# Changing a minibinder against Dirigent protein 1

The target is Dirigent protein 1 from *Arabidopsis thaliana*.

Target sequence: YSTTTPYQGYKPEKFTHLHFYFHDVISGDKPTAVKVAEARPTTTLNVKFGVIMIADDPLTEGPDPSSKEVGRAQGMYASTAMKDIVFTMVFNYVFTAGEFNGSTIAVYGRNDIFSKVRELPIIGGTGAFRFARGYALPKTYKIVGLDAVVEYNVFIWH

Starting binder, the first reference: MSEEDKKLLKEAEKLKKEAKKYSEENGDHGMRYNTLERIVKYWKEEGGESLADLLDKYKAYFL

Structure prediction before any mutation:
Amino acid sequence: YSTTTPYQGYKPEKFTHLHFYFHDVISGDKPTAVKVAEARPTTTLNVKFGVIMIADDPLTEGPDPSSKEVGRAQGMYASTAMKDIVFTMVFNYVFTAGEFNGSTIAVYGRNDIFSKVRELPIIGGTGAFRFARGYALPKTYKIVGLDAVVEYNVFIWH
Amino acid sequence: MSEEDKKLLKEAEKLKKEAKKYSEENGDHGMRYNTLERIVKYWKEEGGESLADLLDKYKAYFL
Repeated sequence: YSTTTPYQGYKPEKFTHLHFYFHDVISGDKPTAVKVAEARPTTTLNVKFGVIMIADDPLTEGPDPSSKEVGRAQGMYASTAMKDIVFTMVFNYVFTAGEFNGSTIAVYGRNDIFSKVRELPIIGGTGAFRFARGYALPKTYKIVGLDAVVEYNVFIWH
Repeated sequence: MSEEDKKLLKEAEKLKKEAKKYSEENGDHGMRYNTLERIVKYWKEEGGESLADLLDKYKAYFL
């Protein structure tokens, strides 16, 4: 049920820089992220600890929500630190425009939202990004309440 | 330093005083205060979010 053939090493032939804005909307009547779990009210230091959100967030060319949509960030994030506001991010970023339409990148990373430097690893992808490695640098562009616009610079070797 | 930055630093000091009182009353082990200290330090070290944006984020998550 298997066949094994000697393999010459593969080296990435492309480097891609993606720039887009991620829109996480929790408020209002058309949210893009919804709470699906929370910890019981306790004497914990961080009342957000244990909150789990499911998200389907638009990715756009500019920071305005009406900017051209280039993809969707589909996944979940959870508040996973007891003494800081830190989210574990588990997302597929699905591209819907341009030369990478139909391709995805996968992120599993730690997002400390009060850290100066935030970095999320690219652990793989599909389509054009099969076997991809790289990293993403999110930076909060704007926040109103808990609704956030986050600027992404993503660096991919594939 | 701009006048806006001076106003925001005064606001940050006010929030730190409130955070210390919160810790005395609620036993949060200094979480709010420490976050505000990190905010001011990061802002002073350049290359990041504005002090206004960082304080707005703090208020959204803690207040």

All structures and outcomes here are computed, not measured.

## Step 1: K57I

Q: Binder K57, in helix 3, hydrogen-bonds to target T140 and the I113 backbone, touches F114 and I143, and lies near R118. Is K57I a predicted gain-of-affinity substitution?

A: Yes, predicted affinity improves, and this becomes the reference. The pose shifts: I57 rests against target F114 and I143, while binder N34 gains hydrogen bonds to target D84 and the K83 backbone. Isoleucine probably suits this hydrophobic patch and avoids repulsion from R118.

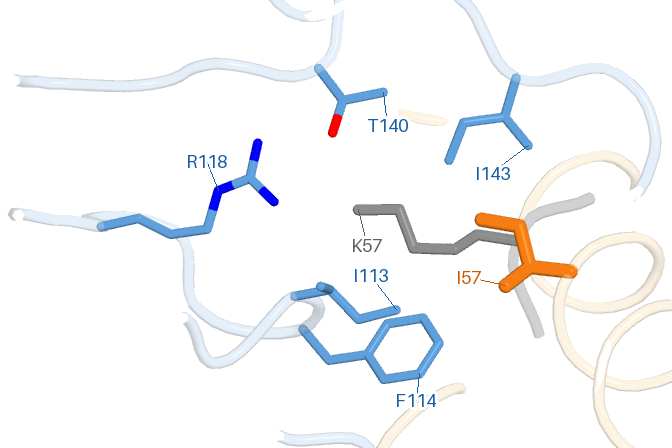
K57I near target I113, F114, R118, T140 and I143, with the old side chain gray, the new orange and target residues blue. These views use one predicted model apiece and draw its polar contacts as dashes; some don't hold up in repeat predictions, and the text doesn't count them.

## Step 2: E49V

Q: Binder loop residue E49 has no lasting target contact in the reference. True or false: E49V is predicted to make a weaker binder.

A: False; predicted binding barely shifts, and the reference stays. V49 only grazes target T140, probably too lightly to matter.

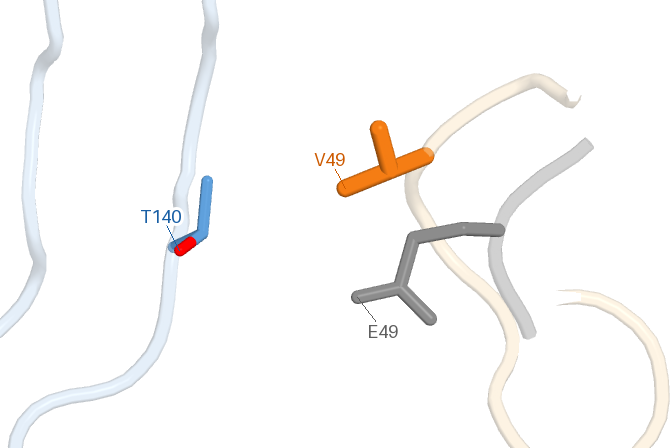
E49V beside target T140.

## Step 3: H29L + Y61M

Q: Binder loop residue H29 brushes target M82 and K83. In helix 3, binder Y61 touches target K48, I85, F87 and L146, and its backbone hydrogen-bonds to K48. What does H29L + Y61M do to predicted affinity?

A: Nothing meaningful; predicted affinity holds steady, and neither change is kept. L29 lies against target L45, M82 and K83. M61 retains the backbone bond and the I85 and L146 contacts, but loses packing against K48 and F87. A gain may offset a loss, or both changes may be neutral.

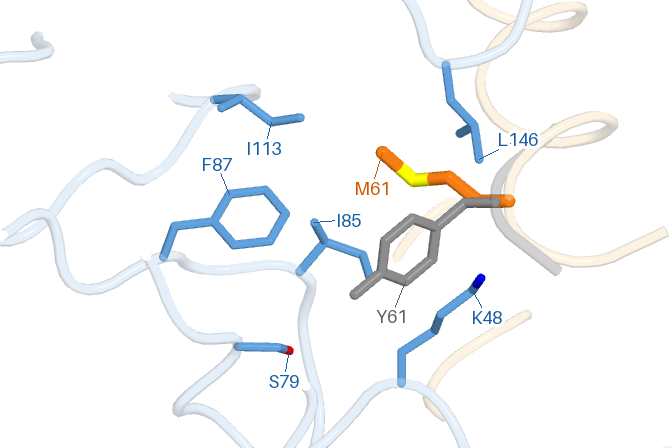
Y61M among target K48, I85, F87 and L146.

## Step 4: L54I

Q: Binder L54, in helix 3, leans on target F114. Identify the impact of L54I on modelled binding strength.

A: Modelled binding strength decreases sharply, so L54 stays. No reliable pose emerges. Isoleucine branches closer to the backbone than leucine, which may disturb the helix or its fit against F114.

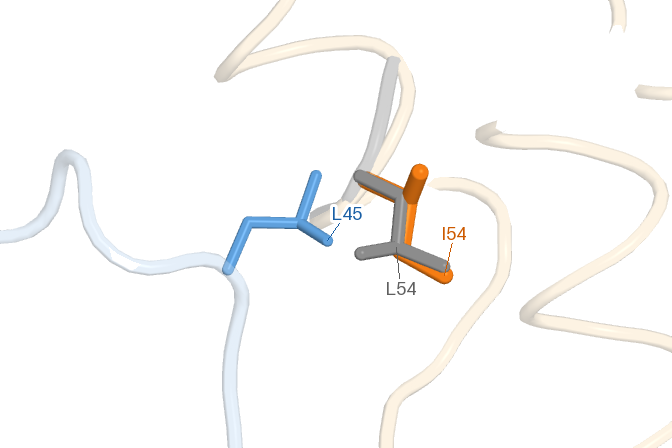
L54I near target L45, with the old binder laid onto the new pose.

## Step 5: A60Y

Q: Binder A60, in helix 3, sits against target G145 and L146. Is A60Y a predicted gain-of-affinity substitution?

A: No, it reduces predicted affinity and is dropped. The binder's placement becomes uncertain, plausibly because a large ring cannot fit so close to the target loop.

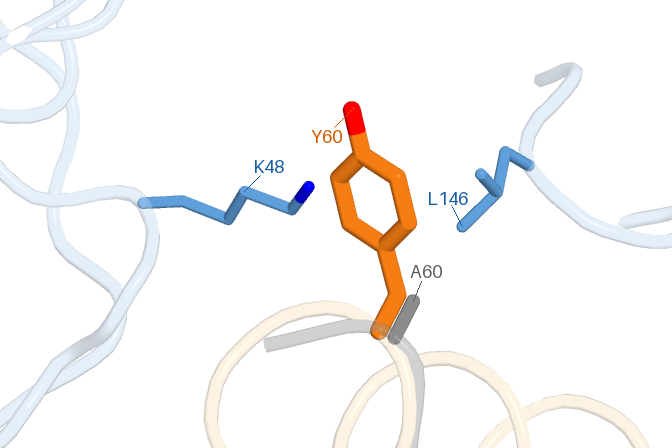
A60Y near target K48 and L146, with the old binder laid onto the new pose.

## Step 6: A60S

Q: Binder A60 still faces target G145 and L146. True or false: A60S is predicted to weaken binding.

A: False, predicted binding becomes slightly stronger, making this the reference. S60 keeps both contacts. Serine is apparently small enough to fit, though no new contact explains the gain.

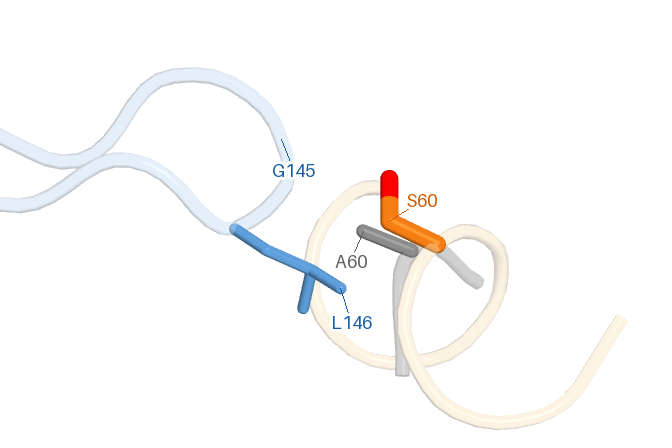
A60S beside target G145 and L146.

## Step 7: H29D

Q: Binder H29 lightly touches target M82 and K83 from its loop. What does H29D do to predicted affinity?

A: It lowers predicted affinity, so H29 stays. D29 forms a salt bridge with target K83, but the pose shifts. Binder M31 loses target M82 and I85, and binder N34 loses its bond to the K83 backbone. These losses probably outweigh the new charge pair.

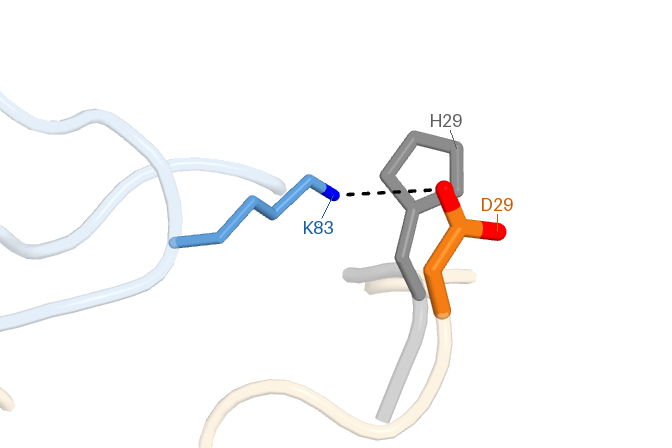
H29D near target K83, with the old binder laid onto the new pose.

## Step 8: R32W + E45Q

Q: Binder R32 and E45, both in helix 2, make no consistent target contact. Identify the impact of R32W + E45Q on computed binding strength.

A: Computed binding strength falls steeply, and both changes are dropped. With no dependable pose, contacts cannot explain the loss, and neither change can be singled out.

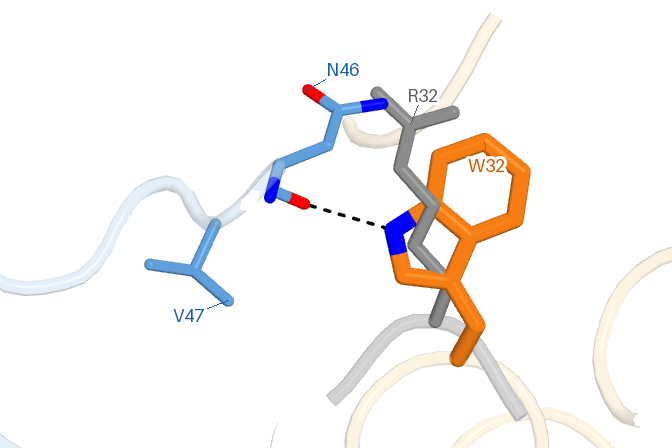
R32W near target N46 and V47.

## Step 9: E24K

Q: Binder E24, in helix 1, has no regular partner on the target. Is E24K a predicted gain-of-affinity substitution?

A: No, predicted affinity is essentially unchanged, and the reference stands. K24 also finds no partner, so the charge reversal probably lies too far from the interface to matter.

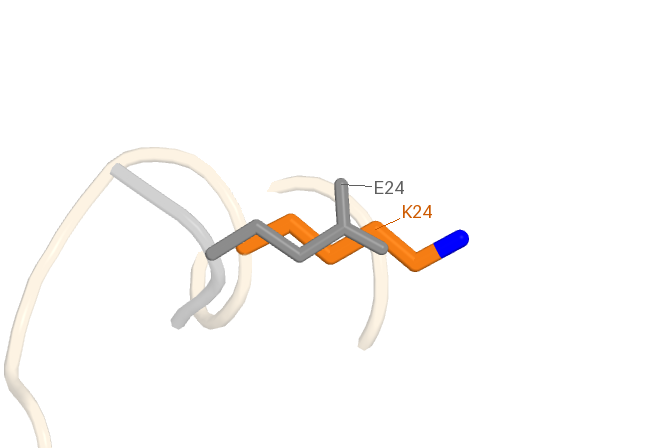
E24K, with no target residue close enough to draw.

## Step 10: T35W + I39M

Q: In helix 2, binder T35 touches target I85, and binder I39 touches target F114. True or false: T35W + I39M is predicted to make a weaker binder.

A: True, predicted binding becomes much weaker, and the pair is discarded. No trustworthy pose remains. Tryptophan may crowd I85, or flexible methionine may support F114 less well; this step cannot separate the two.

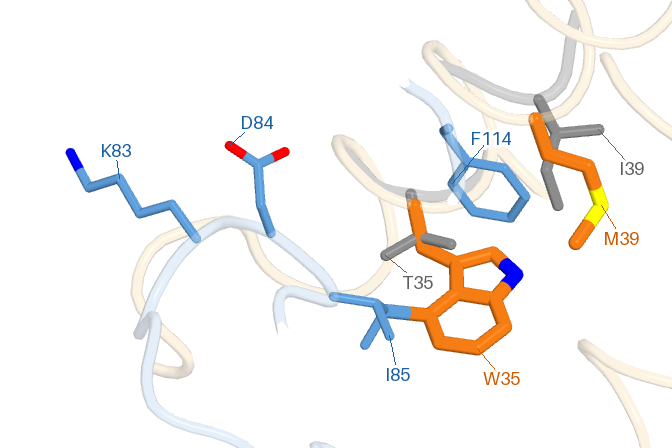
T35W + I39M near target K83, D84, I85 and F114.

## Step 11: I57K + Y61I

Q: In helix 3, binder I57 contacts target F114 and I143, while binder Y61 contacts target K48, I85, F87 and L146. What does I57K + Y61I do to predicted affinity?

A: It lowers predicted affinity greatly, so the reference holds. The new pose is unreliable. Lysine presumably returns an unwelcome charge to the hydrophobic patch, and isoleucine may lack tyrosine's reach, but their shares of the loss are unknown.

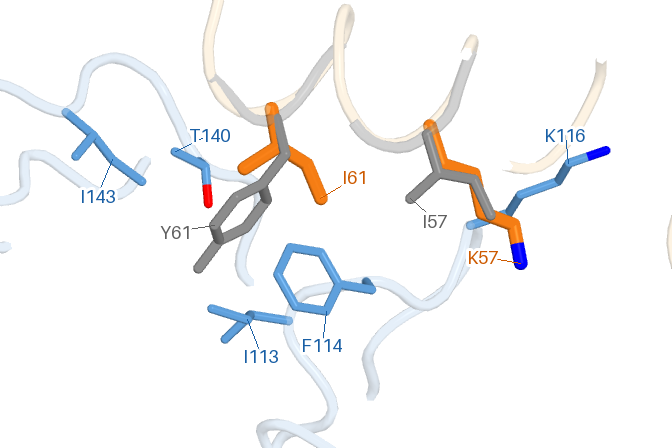
I57K + Y61I near target I113, F114, K116, T140 and I143, with the old binder laid onto the new pose.

## Step 12: E49V + I57F

Q: Binder loop residue E49 now grazes target T140, and binder I57 meets target F114 and I143. Identify the impact of E49V + I57F on modelled binding strength.

A: Modelled binding strength increases greatly, and both changes enter the reference. F57 keeps target F114 and I143 and also reaches I85, I113 and L146, while V49 only skims T140, Y141 and I143. E49V alone is neutral in step 2, albeit on an earlier reference, so the gain probably comes from the ring filling the hydrophobic patch.

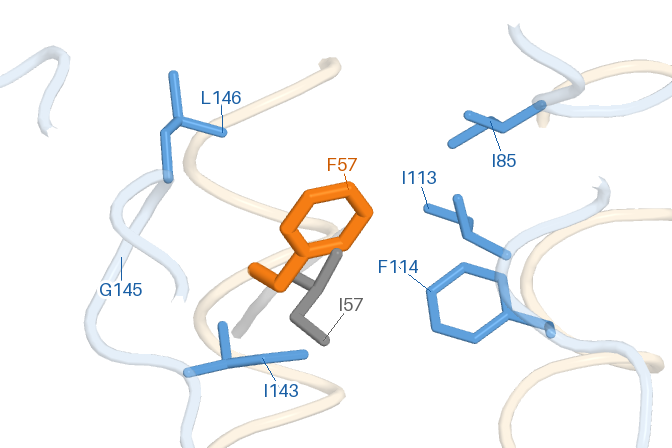
I57F among target I85, I113, F114, I143 and L146.

## Step 13: F62L

Q: Binder F62, in helix 3, rests on target K48 and I85. Is F62L a predicted gain-of-affinity substitution?

A: No, it slightly reduces predicted affinity, so F62 stays. L62 keeps target I85 and trades K48 for V47. Elsewhere, binder R38 loses its salt bridge to target D84, and binder M31 loses D84 and I85. The ring may seat the binder a little better.

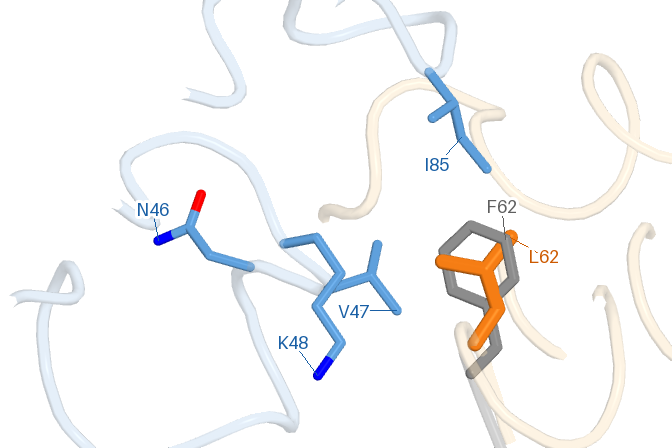
F62L near target N46, V47, K48 and I85.

## Step 14: D28F

Q: Binder loop residue D28 makes glancing contact with target M82. True or false: D28F is predicted to weaken binding.

A: True, predicted binding becomes weaker, and D28 stays. F28 reaches target L45 and V47, but binder T35 loses target I85 and binder F62 loses target K48. Packing at the edge may come at the expense of the central fit.

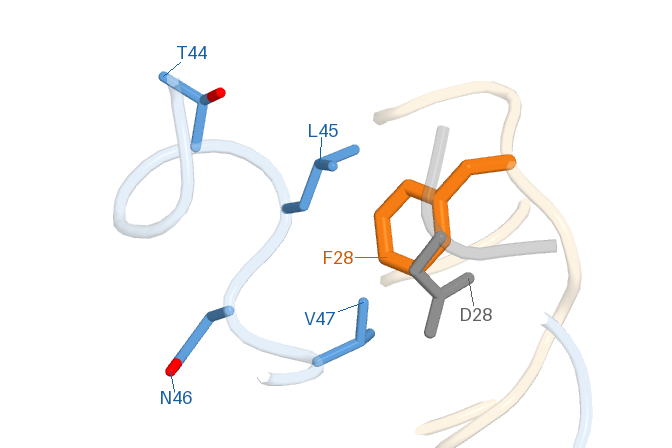
D28F near target T44, L45, N46 and V47.

## The resulting design: E49V + K57F + A60S

Best design: MSEEDKKLLKEAEKLKKEAKKYSEENGDHGMRYNTLERIVKYWKEEGGVSLADLLDFYKSYFL

It is predicted to bind far more strongly than the start, with a confidently modelled interface.

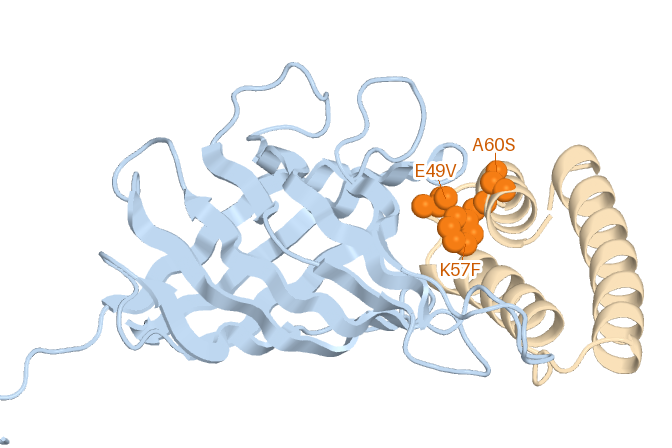
The final complex, with the target pale blue, the binder pale orange and side chains that differ from the start as orange spheres.

## What this target wants

The predictions favor hydrophobic cover for target I85, I113, F114, I143 and L146. On binder helix 3, that means phenylalanine at 57, leucine at 54, a small residue such as serine at 60 and, by a slight margin, a ring at 62. Y61 adds packing, though methionine is tolerated there alongside H29L.

On binder helix 2, the favored design places M31 and T35 against target I85, and I39 and Y42 against target F114. Binder R38 supplies a positive charge for target D84 and D112, while binder N34 hydrogen-bonds to the target K83 backbone.

In the binder, the predictions disfavor lysine at 57, isoleucine at 54, bulk at 60, and the pairs T35W + I39M and R32W + E45Q. They also disfavor loop changes such as H29D and D28F, which gain peripheral contacts while giving up others around target I85.